Designing a nanobody against a Shinella DUF6894 domain-containing protein

The nanobody covers a face of this Shinella DUF6894 protein where strands meet a helix. Phenylalanines and aliphatic side chains form a hydrophobic patch there, bordered by carboxylates on the helix and a neighboring loop. All structures and binding effects described here are computed, and none has been measured.

Target sequence: MERYYFKIQDQDGVLQPDRGFEFADMEKAKDEARTLLAEMAIDGLPNEPVDSISVELQDANRVPIVTFRLVLEAIPHGAQEV

Starting nanobody, the initial lead: EVQLVESGGGVVQPGGSLRLSCAASGFTDIIYYSYWYRQAAGIERELIARIRSNGRAHYVDSVKGRFTISRDNSENTMYLQMNSLRAEDTGLYYCAKLIRDGERRFLDKIWGQGTLVTVSS

Predicted complex (target, then binder):
């Protein structure tokens, strides 16, 4: 069992982790980070003023390992709209 | 096992107020988010308010300025203050929490059974 921390960025800004969680391995911790990101996206996809939402996985010493980020892009194809 | 029980629903006239409660019981672990949803008949359940573990709240536009989500110091009871109620606010109101469910799973969203709010003249 190893301890991991999650730092969250959502539409309301950054939430630093106040406690860690134990997982059998890093892949299990990554699975929770992806699931947490999915739950954050259900509340609304990122748009202005925030263009992304993310979950950063940190090790037992609060050192960043990986960030899972969701970005929504609208790519216009010449449409003219009011 | 964590269980959520909503209360405070009832019948109220347009323009009235209600305060809903969501009490958590059982083993309560980490809560990333707590939510209020509502469901009118024949419509999909919709998120109306969310509160983070640090107390910061987010509301959908249709309730912003009229509804306030809060919780007590223990975070075992969450509230929804509903003011200036309208007929379209009628529905079944659910609380939900995003938690770690003991050792069975890493992350789980748990739901209450709902409390009925009826806004009618």
């Amino acid at each position: 069992m190893e301890r991991y921390y999650f730092k969250i960025q959502d539409q309301d800004g950054v939430l630093q982790p106040d406690r860690g969680f134990e997982f059998a391995d890093m892949e299990k911790a990554k699975d929770e980070a992806r699931t947490l990101l999915a739950e954050m996206a259900i509340d609304g996809l990122p748009n202005e003023p925030v263009d992304s939402i993310s979950v950063e996985l940190q090790d037992a010493n609060r050192v960043p390992i990986v960030t899972f980020r969701l970005v929504l892009e609208a790519i216009p194809h010449g449409a003219q709209e009011v | 096992e964590v269980q959520l029980v909503e209360s405070g629903g009832g019948v109220v006239q347009p323009g009235g107020s209600l305060r809903l409660s969501c009490a958590a019981s059982g083993f309560t672990d980490i809560i990333y988010y707590s939510y209020w949803y509502r469901q009118a008949a024949g419509i999909e359940r919709e998120l109306i308010a969310r509160i983070r573990s640090n107390g910061r709240a987010h509301y959908v536009d249709s309730v912003k300025g009229r509804f306030t989500i809060s919780r007590d110091n223990s975070e075992n009871t969450m509230y929804l203050q509903m003011n200036s109620l309208r007929a379209e606010d009628t529905g079944l109101y659910y609380c939900a929490k995003l938690i770690r469910d003991g050792e069975r799973r890493f992350l789980d969203k748990i739901w209450g059974q709902g409390t009925l709010v009826t806004v009618s003249s």

Numbering runs sequentially along each chain, without an antibody scheme. Swapped residues always belong to the binder, and the partners they touch belong to the target.

1. The first design swaps Y to F at position 33, R to F at position 100 and L to V at position 107. Y33 hydrogen-bonds to target D10, R100 lies against F21 and F23 while pairing with E32, and L107 rests on the helix. Predicted affinity decreases. No reliable pose emerges, but losing a hydroxyl, a salt bridge or some bulk could each contribute.

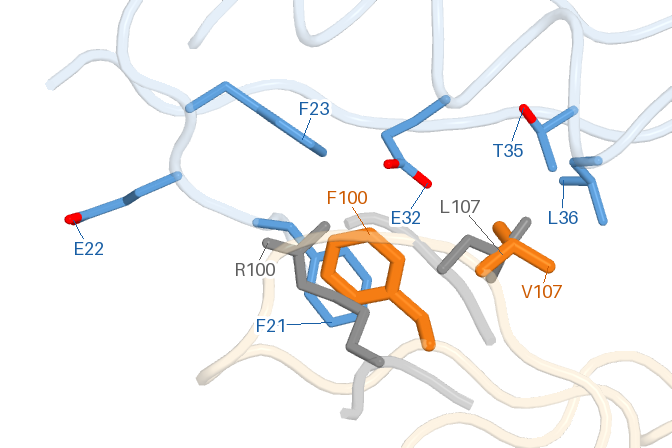
R to F at position 100 and L to V at position 107 near target F21, F23, E32 and L36, with old side chains gray, new ones orange and target residues blue. Here and below, any dashes link polar atoms that lie close in one sampled model; the description keeps to bonds found in a majority of the models.

2. Next come Y to L at position 32 and R to K at position 56. In CDR1, Y32 touches target F21 and L36 and hydrogen-bonds to target E32; in CDR2, R56 bonds to the D12 backbone. The design ranks far lower. Its placement is uncertain, though leucine may cover the patch less well than a ring.

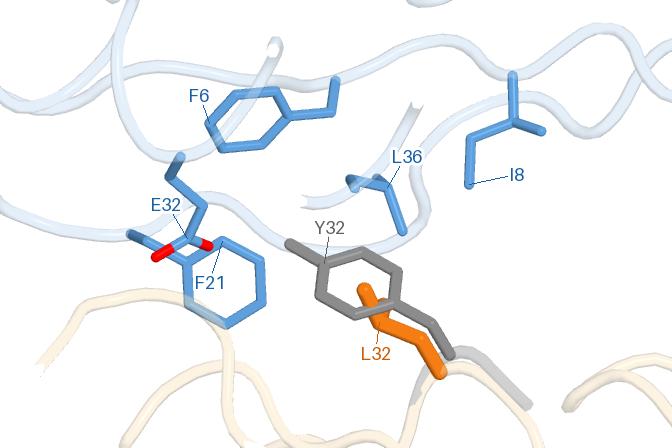
Y to L at position 32, overlaid on the earlier pose beside target F21, E32 and L36.

3. This design combines R to G at position 50, L to Y at position 98 and F to W at position 106. R50 pairs with target D10, D12 and D43, L98 touches E39, and F106 meets F23 and K28. Predicted affinity falls sharply, with no dependable pose. Removing an arginine from among three carboxylates is a plausible cause.

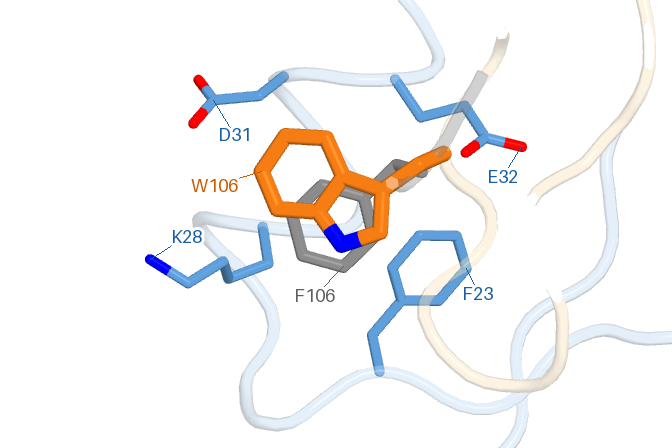
F to W at position 106, overlaid on the earlier pose beside target F23 and K28.

4. The swaps are Y to L at position 32 and Y to I at position 33, whose rings together touch target F21, L36 and M40. The design comes out far behind in the prediction. Its geometry is unresolved, but neither replacement can make tyrosine's side-chain hydrogen bonds.

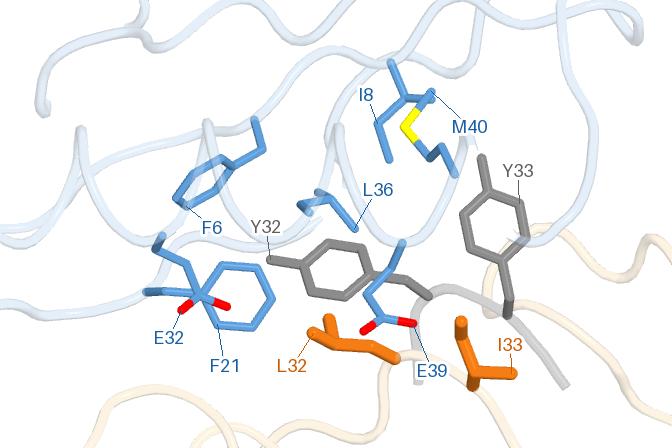
Y to L at position 32 and Y to I at position 33 near target F21, L36 and M40.

5. Y to F at position 32 joins Y to G at position 35 and R to K at position 52. Y32 bonds to target E32, Y35 grazes E39 and D43, and R52 holds D10 and the G13 backbone. Predicted affinity decreases greatly. Without a trustworthy pose, lost polar contacts cannot be separated from glycine's possible loosening of the nanobody fold.

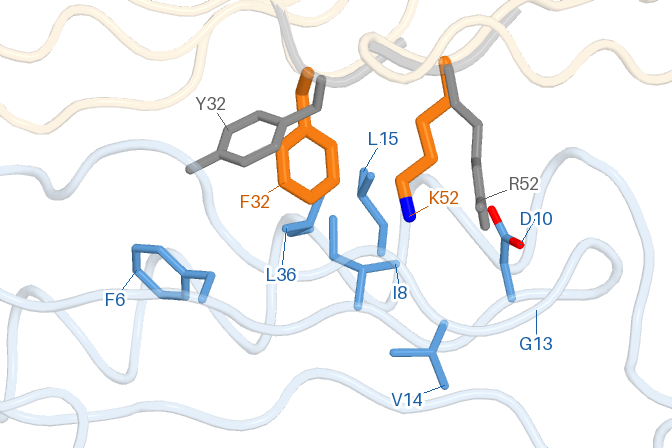
R to K at position 52 and Y to F at position 32, overlaid on the earlier pose near target D10, G13 and L36.

6. Here the swaps are I to D at position 30, R to K at position 50 and R to E at position 100. I30 touches target R19 and F21, and both arginines pair with carboxylates. The design ranks worse and has no settled pose. Extra negative charge probably suits this acidic face poorly.

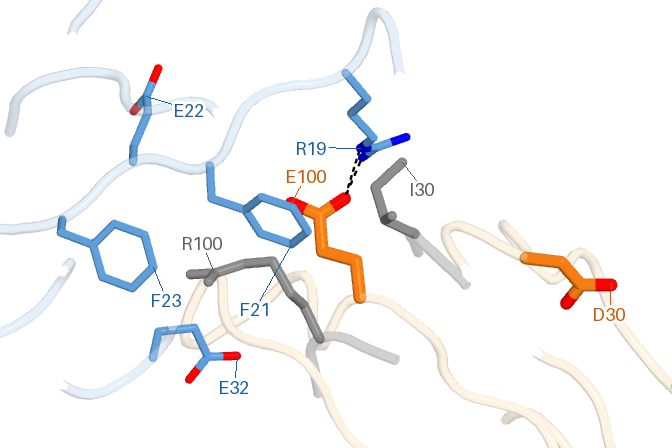
R to E at position 100 and I to D at position 30 near target R19, F21 and E32.

7. CDR3 takes R to F at position 100 and L to F at position 107. R100 contacts target F21, F23 and E32, while L107 contacts E32, T35 and L36. Predicted affinity rises, making this the current lead. F100 stays against F21 and F23, and F107 reaches F6 and F21 while keeping L36 and bonding to E32 through its backbone. Binder Y32 trades its bond to target E32 for one to the F6 backbone. Fuller aromatic packing likely outweighs the lost salt bridge, although neither swap is tested alone.

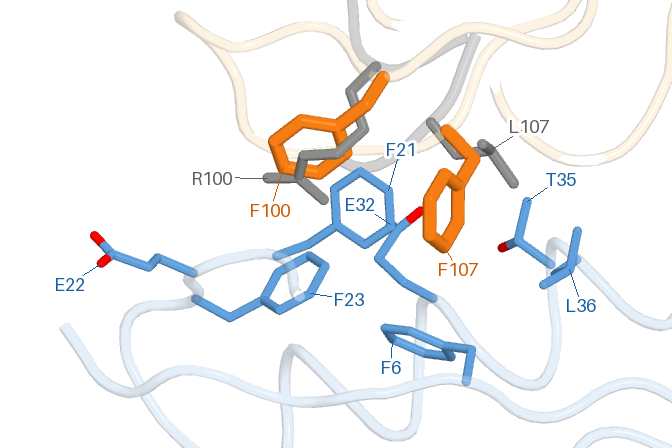
L to F at position 107 and R to F at position 100 among target F6, F21, F23 and L36.

8. The current lead receives Y to I at position 32 and F to H at position 100. Y32 now touches target F6, I8, L15 and L36, and F100 touches F21 and F23. This ranks much lower. H100 keeps both partners, but I32 only brushes I8 and L36 and loses the backbone bond, suggesting an underfilled site.

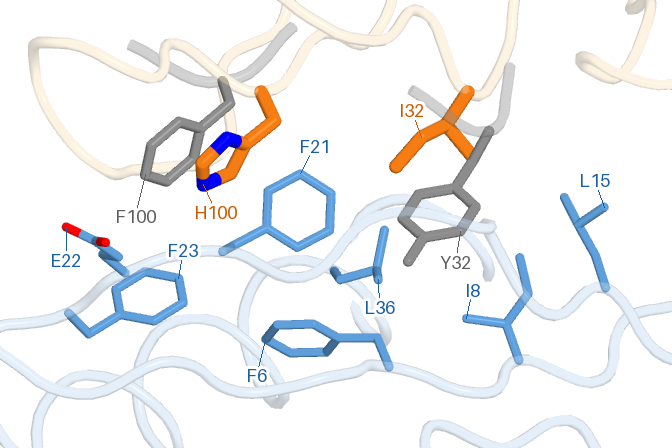
Y to I at position 32 and F to H at position 100 near target I8, F21, F23 and L36.

9. This design makes Y to L at position 32, R to K at position 52 and F to E at position 100. The two rings sit on the hydrophobic patch, and R52 grips the target's D10 loop. Predicted affinity falls steeply. The pose is unreliable, but a carboxylate would be costly to bury against phenylalanines.

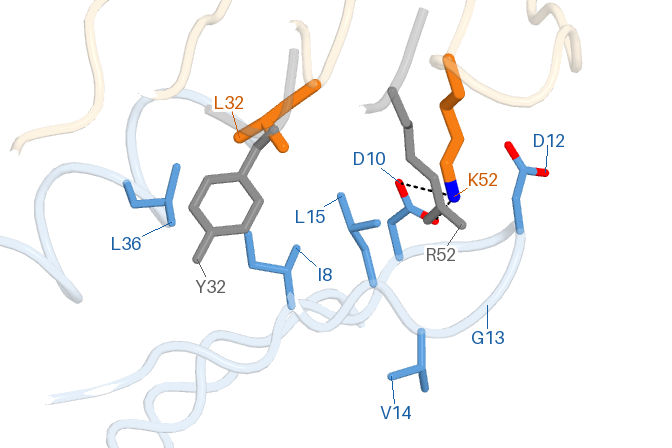
R to K at position 52 and Y to L at position 32 near target I8, D10, D12 and L15.

10. The swaps are D to Y at position 29, I to Y at position 31 and R to V at position 105. D29 grazes target R19, I31 touches F21, and R105 meets M1 and bonds to the E22 backbone. The design comes out behind in the prediction. Neither tyrosine finds a lasting partner, V105 touches only F23, and binder K109 loses its salt bridge to E39. Those losses may outweigh new CDR1 packing on target F21.

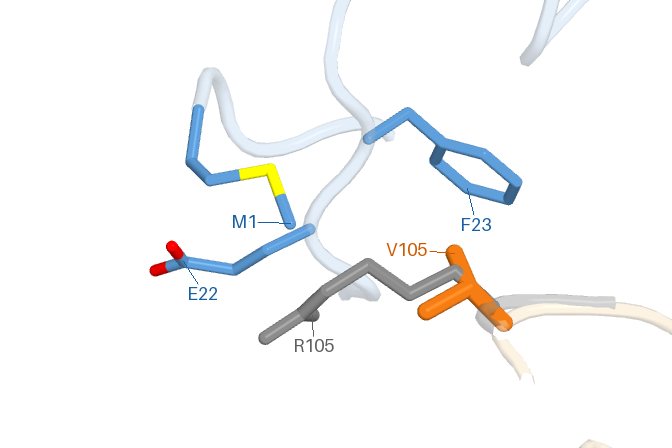
R to V at position 105 beside target M1, E22 and F23.

11. Next are Y to F at position 35, R to S at position 52 and R to K at position 56. Y35 touches target D43, R52 spans D10, D12, G13 and L15, and R56 rests on D12. Predicted affinity decreases sharply. F35 and K56 keep their partners, but S52 hardly reaches D12 and the nanobody shifts. Serine seems too short to anchor this loop.

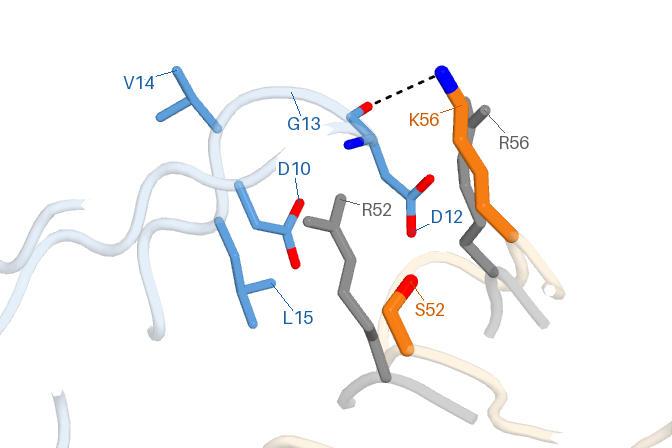
R to S at position 52 and R to K at position 56 beside target D10, D12 and G13.

12. CDR1 takes Y to N at position 32, Y to N at position 33 and Y to F at position 35. The first two tyrosines share target I8, and the third touches D43. The design ranks far worse, with no clear placement. Small polar amides probably replace the rings poorly on this greasy surface.

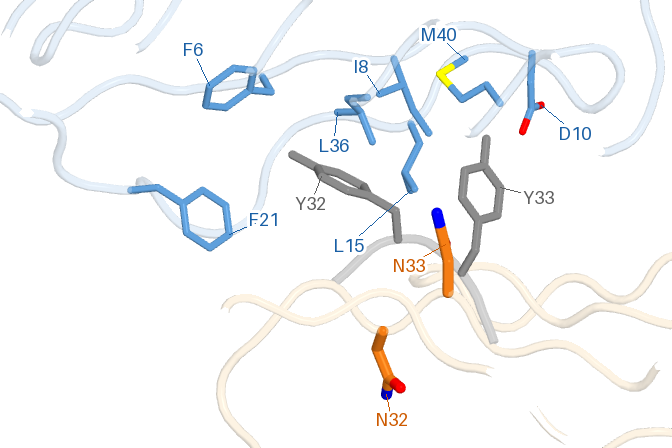
Y to N at positions 32 and 33, overlaid on the earlier pose near target I8, D10, L36 and M40.

13. R to K at position 52 accompanies F to Y at position 107 and K to R at position 109. R52 holds the target's D10 loop, F107 reaches F6 and F21, and K109 pairs with E39 and D43. Predicted affinity falls a long way. R109 keeps both salt bridges, but K52 loses the G13 bond and Y107 leaves the phenylalanines to lie along the helix. The aromatic site may not accommodate a hydroxyl.

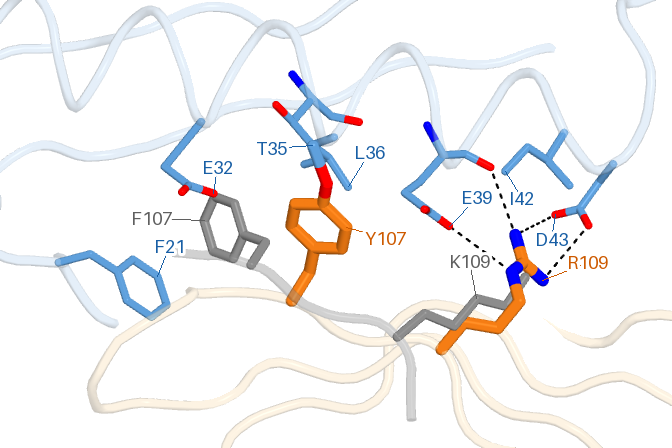
F to Y at position 107 and K to R at position 109 near target F21, L36, E39 and D43.

14. This design carries Y to P at position 32, Y to F at position 33 and R to A at position 56. The tyrosines hydrogen-bond to target F6 and D10, and R56 touches D12. It ranks lower. P32 touches only L15, F33 meets I8, E39 and M40, and A56 stays on D12. The missing hydrogen bonds may matter, but the contacts do not explain why this fares less badly than other designs lacking Y32.

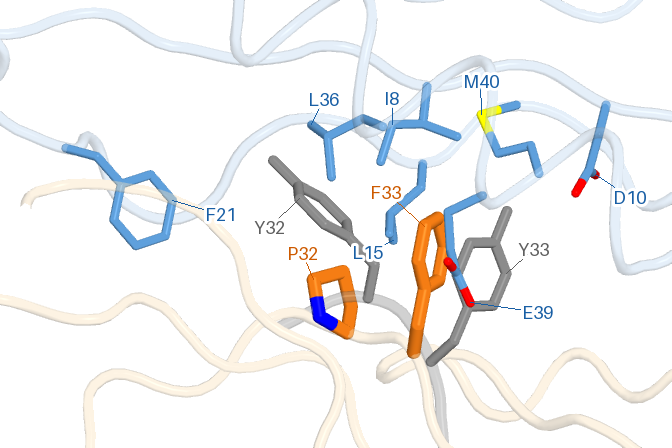
Y to F at position 33 and Y to P at position 32 near target I8, D10, L15 and M40.

15. The swaps are D to Q at position 29, Y to E at position 33 and R to H at position 105. D29 skims target R19, Y33 contacts I8, M40 and D10, and R105 meets M1 and E22. The prediction puts this far behind. Q29 changes little and H105 keeps the E22 backbone bond, whereas E33 makes no stable contact. Lost ring packing and repulsion from target D10 are plausible reasons.

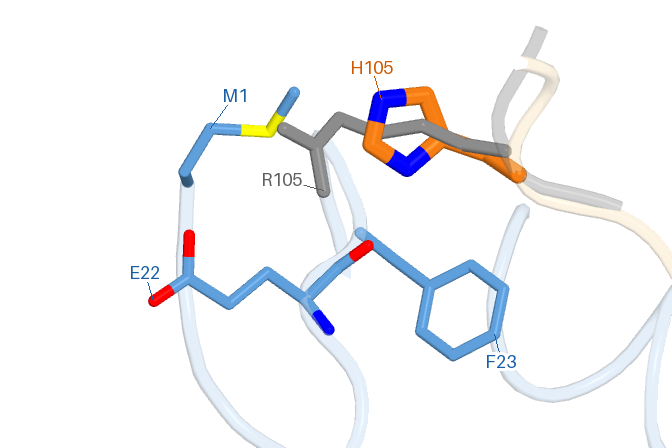
R to H at position 105 beside target M1, E22 and F23.

16. Y to F at position 35 joins F to T at position 106 and K to R at position 109. Y35 touches target D43, F106 leans on E32, and K109 pairs with E39 and D43. Predicted affinity increases, and this becomes the current lead. F35 only grazes D43, T106 hydrogen-bonds to E32, and R109 adds a bond to the E39 backbone while keeping both salt bridges. Better polar matching along the helix may explain the gain, though no swap is isolated.

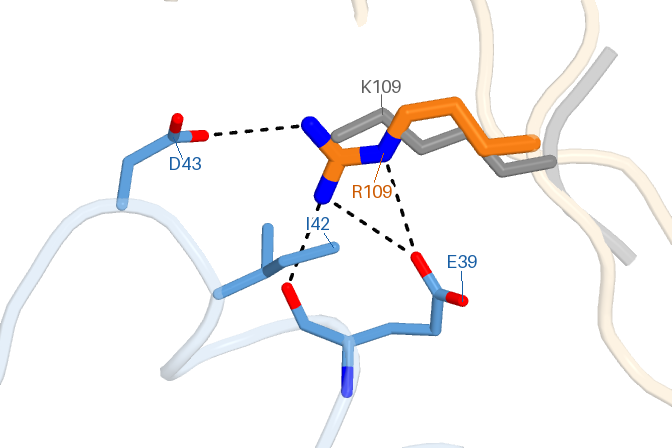
K to R at position 109 beside target E39, I42 and D43.

17. This design makes N to D at position 54, G to L at position 102 and E to D at position 103. N54 touches target L15, and the other two have no consistent partner. It ranks higher and becomes the current lead. D54 stays on L15, while L102 and D103 still lack partners. Binder R52 gains a bond to the target V14 backbone, which may help, but binder D108 comes close to the like-charged target E39. The contacts leave the gain largely unexplained.

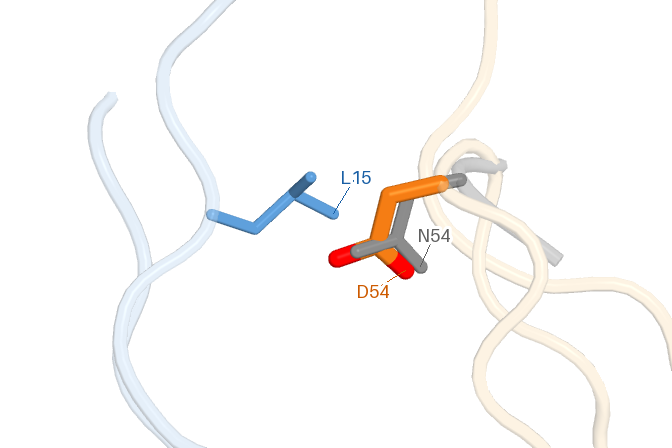
N to D at position 54 beside target L15.

The best design overall is design 17, which carries the swaps of designs 7, 16 and 17. It ranks far better than the start, and its interface is predicted with confidence.

Final sequence: EVQLVESGGGVVQPGGSLRLSCAASGFTDIIYYSFWYRQAAGIERELIARIRSDGRAHYVDSVKGRFTISRDNSENTMYLQMNSLRAEDTGLYYCAKLIFDLDRRTFDRIWGQGTLVTVSS

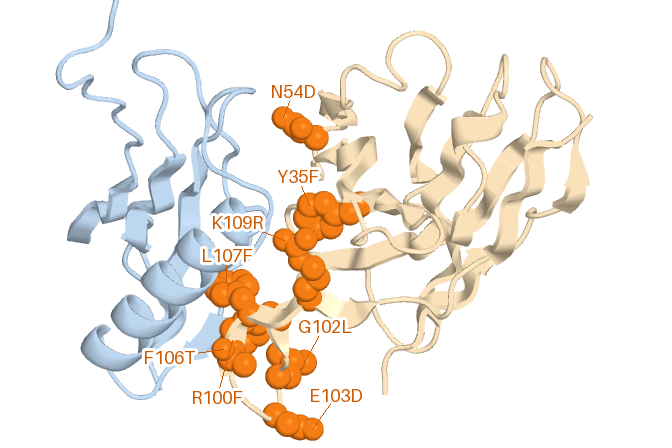
The final complex, with the target pale blue, the binder pale orange and side chains that differ from the start as orange spheres.

The predictions favor an aromatic center on the binder: F100 and F107 against the target's phenylalanines, with Y32 and Y33 supplying both packing and hydrogen bonds. Around it they favor binder R50 and R52 facing target D10 and D12, a positive side chain at 109 facing target E39 and D43, and, in the best combination, threonine at 106 beside target E32. They disfavor designs that replace the binder's Y32, Y33, R50 or R52, even conservatively, put acids at 33 or 100, or add a hydroxyl to F107. Because every design changes several residues, each of these preferences is an inference from combinations.